Engineer: The target is a Lactobacillus bacteriocin immunity protein: MQWAIFSNFLQKNRQESDRARTQQILKNFYASFFSDIYNERNISRYKPLRDAIALVLGRFDSGDHPMEYAAKLALYLPAKASLNRLRFTKEQQGWLKELSRLTRQVSLNFVYLSPLDSISQFSL

The starting minibinder, 67 residues long, is: SLLDEEFEREVFEFAVEFFRERVEKYGLSDEEARKQVREFLEFFRELFGDLDLDIDEMVERIMERLQ

Structure prediction before any mutation:
């Protein structure tokens, strides 16, 4: 077995594992907004965040730069939560921390591509 | 650590571009922008725990970049 072939195999497996784990975190995060702590009085304040997660999950389904959009999401979610005075559960906070770790090495040029304060950055 | 420094830099650069958009979109005064930047940084520090963020310094650096 050539070392170059084996090394490429291991690297591909790690990248596929990171992508799959990121997708699972986002699925869990999205689903958490349907838990009993959300009701008709409060859910509308969280809807922009939930919808942003759903759009990025769509990027995972299509294979269109999913990790890049996840990296943008990792900064967007806490930024919008701060501005709207929203709280995250401890479980949601844990998912945000892991999302940030998994996406830390994504290109900064893509991550900072405007718009940053609009959900439209995740459309298309 | 080096990882914390990289993340702090990432948060700083994001905040500059994010608040530049907000100032333009909503016509924020310097006072309004400064307050929102501080609250944003405090939220990030609380959320990500023991990040060594110098909030006062970062607020001033971000506001400087917005000019």
């Amino acid at each position: 077995m050539q070392w170059a072939i084996f090394s490429n195999f291991l690297q591909k497996n790690r990248q596929e594992s990171d992508r799959a784990r990121t997708q699972q975190i986002l699925k869990n995060f999205y689903a958490s907004f349907f838990s009993d702590i959300y009701n008709e009085r409060n859910i509308s304040r969280y809807k922009p965040l939930r919808d942003a997660i759903a759009l990025v999950l769509g990027r995972f389904d299509s294979g269109d730069h999913p990790m890049e959009y996840a990296a943008k999401l990792a900064l967007y979610l806490p930024a919008k939560a701060s501005l709207n005075r929203l709280r995250f559960t401890k479980e949601q906070q844990g998912w945000l921390k892991e999302l940030s770790r998994l996406t830390r090495q994504v290109s900064l040029n893509f991550v900072y591509l405007s718009p940053l304060d609009s959900i439209s950055q995740f459309s298309l | 650590s080096l990882l914390d420094e990289e993340f702090e830099r990432e948060v700083f650069e994001f905040a500059v571009e994010f608040f530049r958009e907000r100032v333009e979109k909503y016509g924020l005064s310097d006072e309004e922008a400064r307050k929102q930047v501080r609250e944003f940084l405090e939220f990030f520090r609380e959320l990500f725990g023991d990040l060594d963020l110098d909030i006062d310094e970062m607020v001033e650096r971000i506001m400087e970049r917005l000019q």

Where does it sit?

Analyst: Its first two helices cover a mostly helical target surface, where nonpolar L75, P78, A79 and L83 are bordered by charged R85, R104 and D117. Residues numbered above 67 here are the target's; the others are the binder's. All structures and binding changes are predicted, not measured.

Engineer: Binder K35 lies near target R85, and F48 rests on K97 and S100. Is K35R/F48A an upgrade or a downgrade?

Analyst: A predicted downgrade. R35 has no stable partner, and A48 makes only a backbone hydrogen bond to R104. Losing the ring's packing may be the cost.

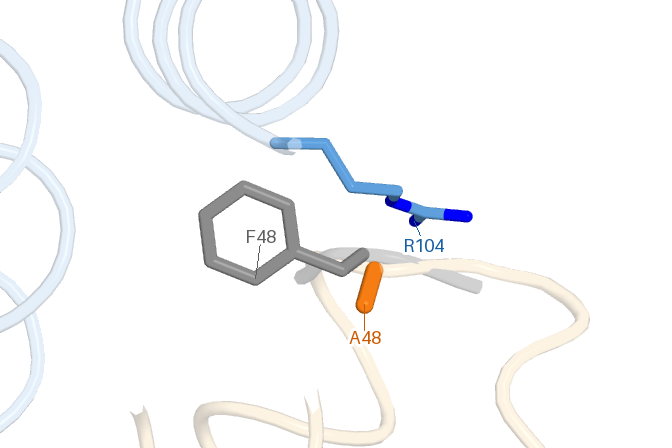
F48A near target R104, with the old binder overlaid on the new pose, the old side chain gray, the new orange and the target blue. Throughout, dashed lines are the polar contacts of just the one model drawn; the text goes by what most predictions agree on, which may be fewer bonds.

Engineer: E10 touches target L75 and L108. Does E10K/K35R strengthen, weaken or preserve binding?

Analyst: Strengthens, by this prediction, making it the best design so far. K10 keeps L108 and hydrogen-bonds to R104's backbone, while R35 again lacks a partner. Lysine can donate to a backbone carbonyl, which may help, though neither swap is isolated.

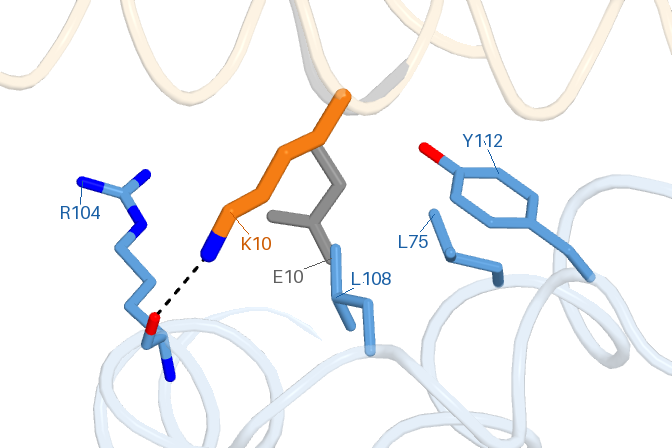
E10K with target L75, R104, L108 and Y112.

Engineer: In that design, R22 touches L83 and salt-bridges to D117, and F44 lies against L75 and P78. Is R22L/F44E worth keeping?

Analyst: No, predicted binding declines sharply. The binder shifts, and both new residues merely graze the target. Plausible causes are the lost salt bridge and a charge facing nonpolar surface.

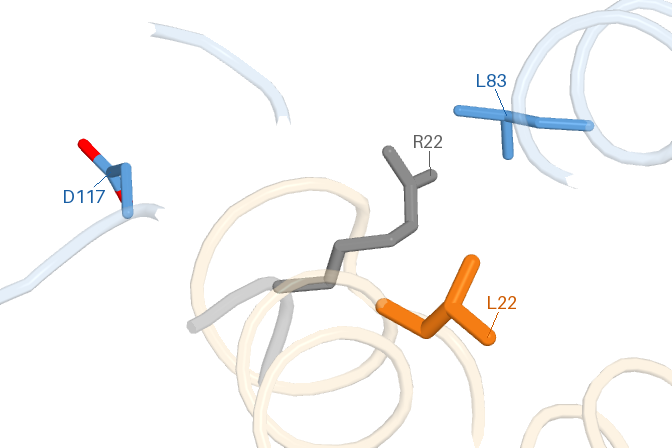
R22L with target L83 and D117.

Engineer: F7 leans on target R104, and F19 brushes L83. What happens with F7G/F19L?

Analyst: Predicted binding decreases. Neither replacement holds a lasting contact. Glycine offers R104 no side chain and may also loosen the helix.

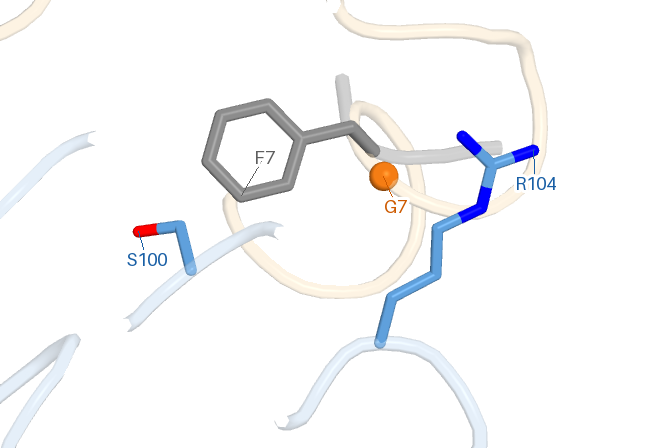
F7G with target S100 and R104.

Engineer: F18 contacts A79, L83, L116 and D117, and F48 contacts K97 and S100. Is F18D/F48L bad news?

Analyst: Yes, very bad news for predicted binding. The mutant cannot be placed reliably, so its contacts are unknown. Aspartate probably suits the largely nonpolar patch around F18 poorly.

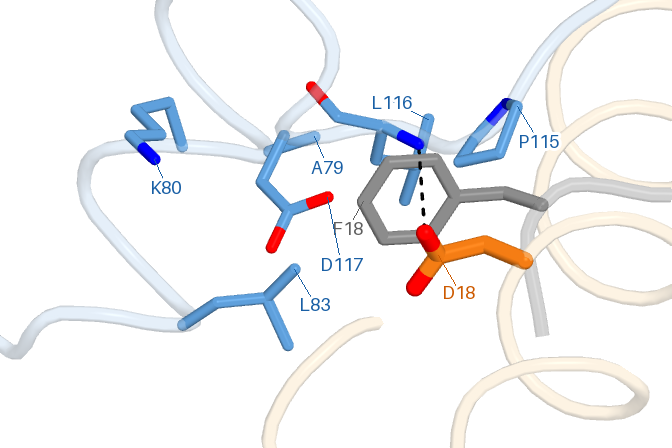
F18D with target A79, L83, L116 and D117.

Engineer: F7 meets R104, while F43 covers P78, A81, S82 and F88. Which bin takes F7W/F43L: stronger, weaker or no change?

Analyst: Essentially no predicted change, so it is not adopted. W7 adds L75 and S100, while L43 loses F88 but keeps the rest. Both swaps may be tolerated, or their effects may cancel.

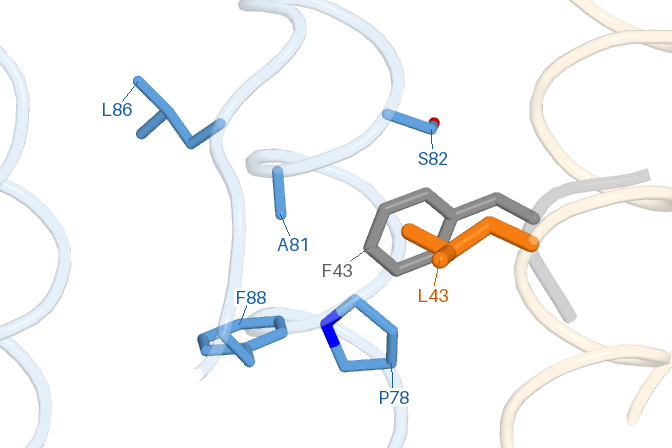
F43L with target P78, A81, S82 and F88.

Engineer: E17 skims Y112 and L116, beside F18 on its A79 and L83 patch. Is E17V/F18H an upgrade or a downgrade?

Analyst: A large predicted downgrade, with a shifted pose. V17 has no stable contact, and H18 touches L83 and hydrogen-bonds to D117. A smaller, more polar ring may be a poor substitute for phenylalanine here.

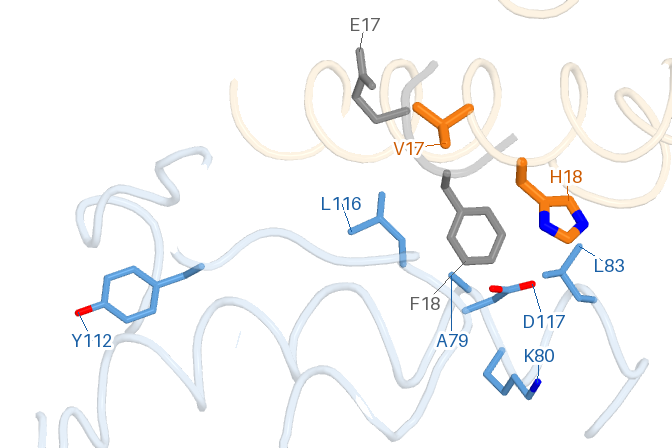
E17V/F18H with target A79, L83, Y112, L116 and D117.

Engineer: F14 sits on L75 and A79. F40 also touches A79, and its backbone bonds to S82. What is your estimate for F14V/F40Y?

Analyst: It greatly weakens predicted binding, and no trustworthy pose emerges. Valine may be too short to cover the patch, and tyrosine's hydroxyl may be hard to bury.

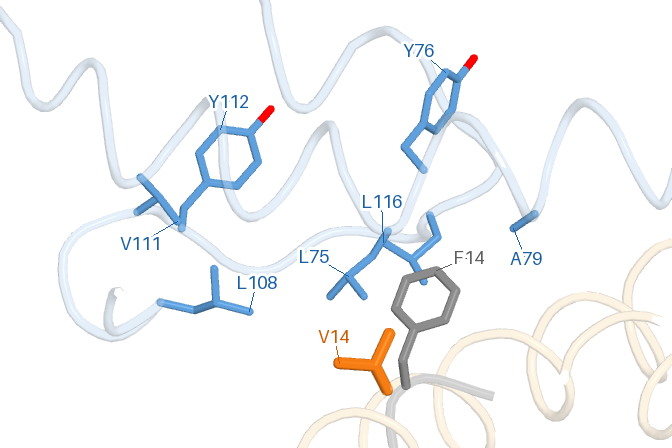
F14V with target L75, Y76, A79 and Y112.

Engineer: F7 rests on R104, and F44 on L75 and P78. Would F7Y/F44A be worth keeping?

Analyst: Not especially; predicted binding barely changes, and it is set aside. Y7 keeps R104 and hydrogen-bonds to S100. A44 loses contact, but binder F40 now reaches P78, so these gains may offset the missing ring.

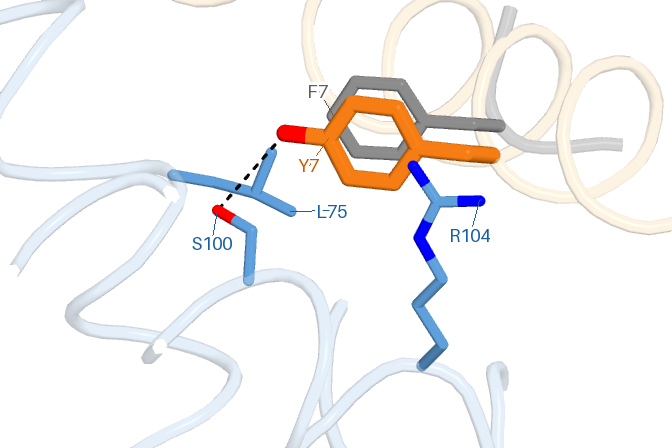
F7Y with target L75, S100 and R104.

Engineer: F40 contacts A79 and S82, and loop residue L47 touches P78, Q93 and L96. What does F40W/L47F do?

Analyst: Modelled binding decreases. W40 keeps A79 but loses the S82 bond, F47 loses P78, and binder F14 comes off A79. The extra bulk may disturb neighbouring packing.

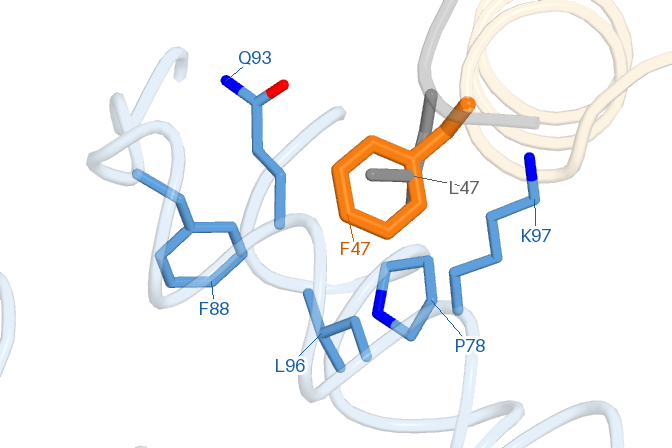
L47F with target P78, Q93 and L96.

Engineer: F14 covers L75 and A79, while E17 just reaches Y112 and L116. Is F14M/E17M bad news?

Analyst: Yes, expected binding is far weaker, with no dependable pose. Both F14 mutants so far suggest that a nonpolar side chain without the ring is insufficient, though each carries another swap.

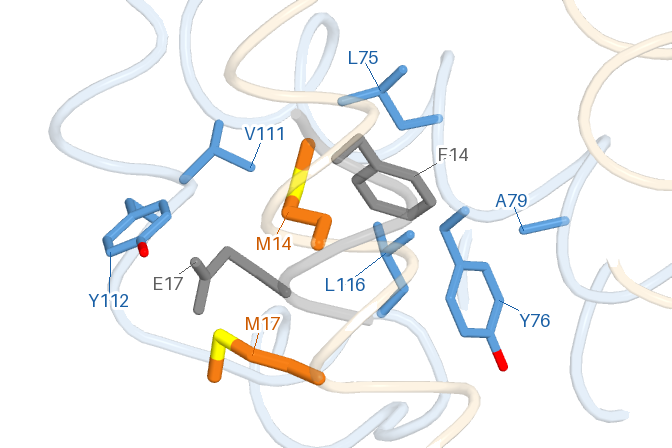
F14M/E17M with target L75, A79, Y112 and L116.

Engineer: E21 touches P115 and L116 and bonds to the backbone of L116 and D117. E39 salt-bridges to R85, and its backbone bonds to S82. Is E21K/E39G stronger, weaker or unchanged?

Analyst: A stronger predicted binder, and now the best design so far. K21 lies against L124, G39 keeps the S82 bond, and binder F14 and F18 both gain Y76. That aromatic packing may outweigh the lost polar contacts, but neither swap can take sole credit.

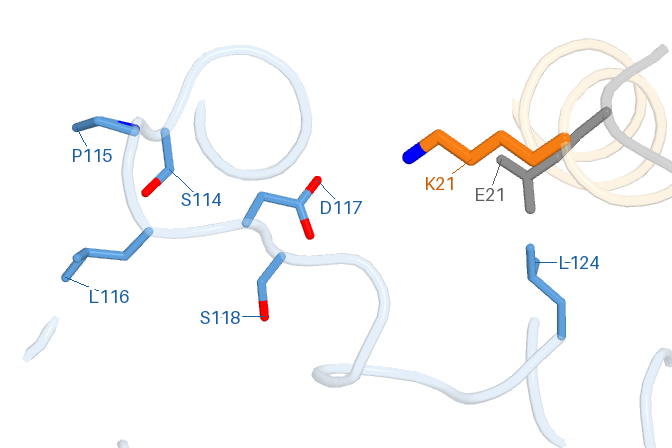
E21K with target P115, L116, D117 and L124.

Engineer: In that design, L3 grazes R104 and Q36 touches L83. Is L3V/Q36A an upgrade or a downgrade?

Analyst: A predicted upgrade, and both swaps carry forward. V3 has no stable contact, while A36 keeps L83 and bonds through its backbone to S82. Binder F14 gains K72, F18 gains K80 and F19 gains A79, though some other contacts go. Small, helix-friendly alanine may allow a closer fit.

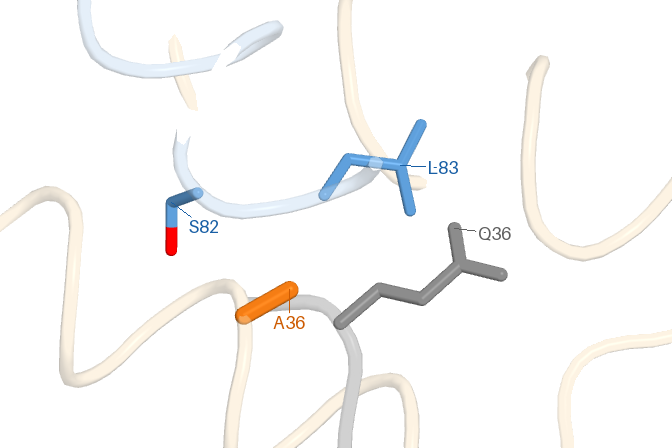
Q36A with target S82 and L83.

Engineer: F14 now lies on K72, L75 and Y76, and D50 brushes R104. Does F14S/D50Y strengthen, weaken or preserve binding?

Analyst: Weakens it greatly, by this prediction, leaving no credible placement. Small, polar serine probably cannot replace the ring, consistent with the other F14 mutants.

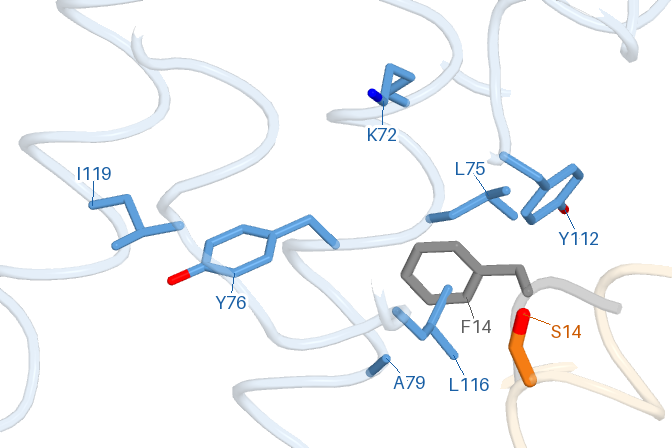
F14S with target K72, L75, Y76 and A79.

Engineer: F18 contacts Y76, A79, K80 and L83, and F48 contacts S100, R101 and R104. Is F18Y/F48H worth adopting?

Analyst: Not especially; predicted binding is about level, so the best design so far stays. Y18 retains Y76 and A79, while H48 keeps its neighbours and adds hydrogen bonds to S100 and R104. Both rings seem to preserve enough packing.

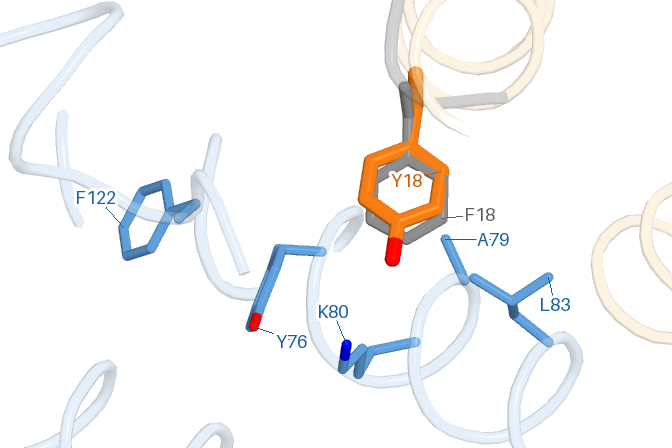
F18Y with target Y76, A79, K80 and L83.

Engineer: F18 has those same partners, and F43 rests on P78 and L96. What happens with F18D/F43Y?

Analyst: Predicted binding drops steeply, and the pose is unresolved. The earlier F18D mutant behaves alike, which points to aspartate and leaves the effect of Y43 unknown.

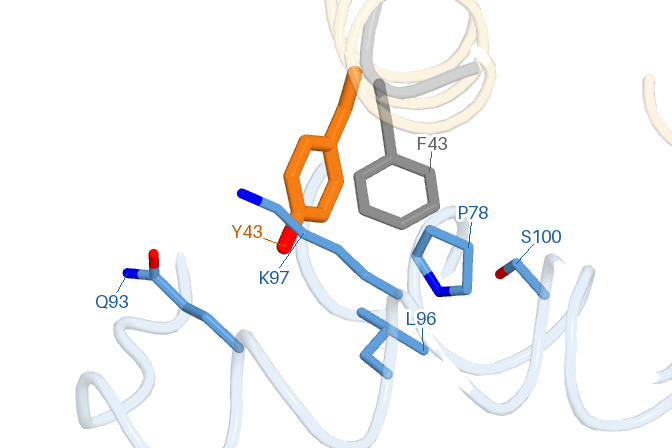
F43Y, overlaid on the earlier design's pose, with target P78, Q93, L96 and K97.

Engineer: Which design is best overall?

Analyst: The one carrying L3V/E10K/E21K/K35R/Q36A/E39G, predicted to bind far better than the start, with a confidently modelled interface: SLVDEEFERKVFEFAVEFFRKRVEKYGLSDEEARRAVRGFLEFFRELFGDLDLDIDEMVERIMERLQ

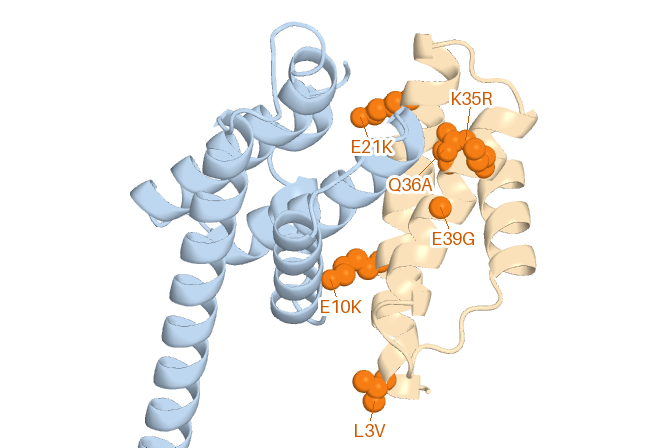
The final complex, with the target pale blue, the binder pale orange and side chains that differ from the start as orange spheres.

Engineer: What does this target want from a binder?

Analyst: The predictions favor aromatic rings over the target helix from K72 to L83: phenylalanine at binder position 14, phenylalanine or tyrosine at 18, and phenylalanine at 40. Positions 43 and 44 add nonpolar packing around P78 but can shrink, at least alongside a larger ring at 7. Near target S100 and R104, they favor rings at 7 and 48, including polar ones.

Around that core, they favor K10 reaching the target backbone, K21, and small residues at 36 and 39 beside S82, although each arrives with a second swap. They disfavor mutants that remove the ring at 7, 14 or 48, put an acid at 18 or 44 or histidine at 18, or enlarge position 40.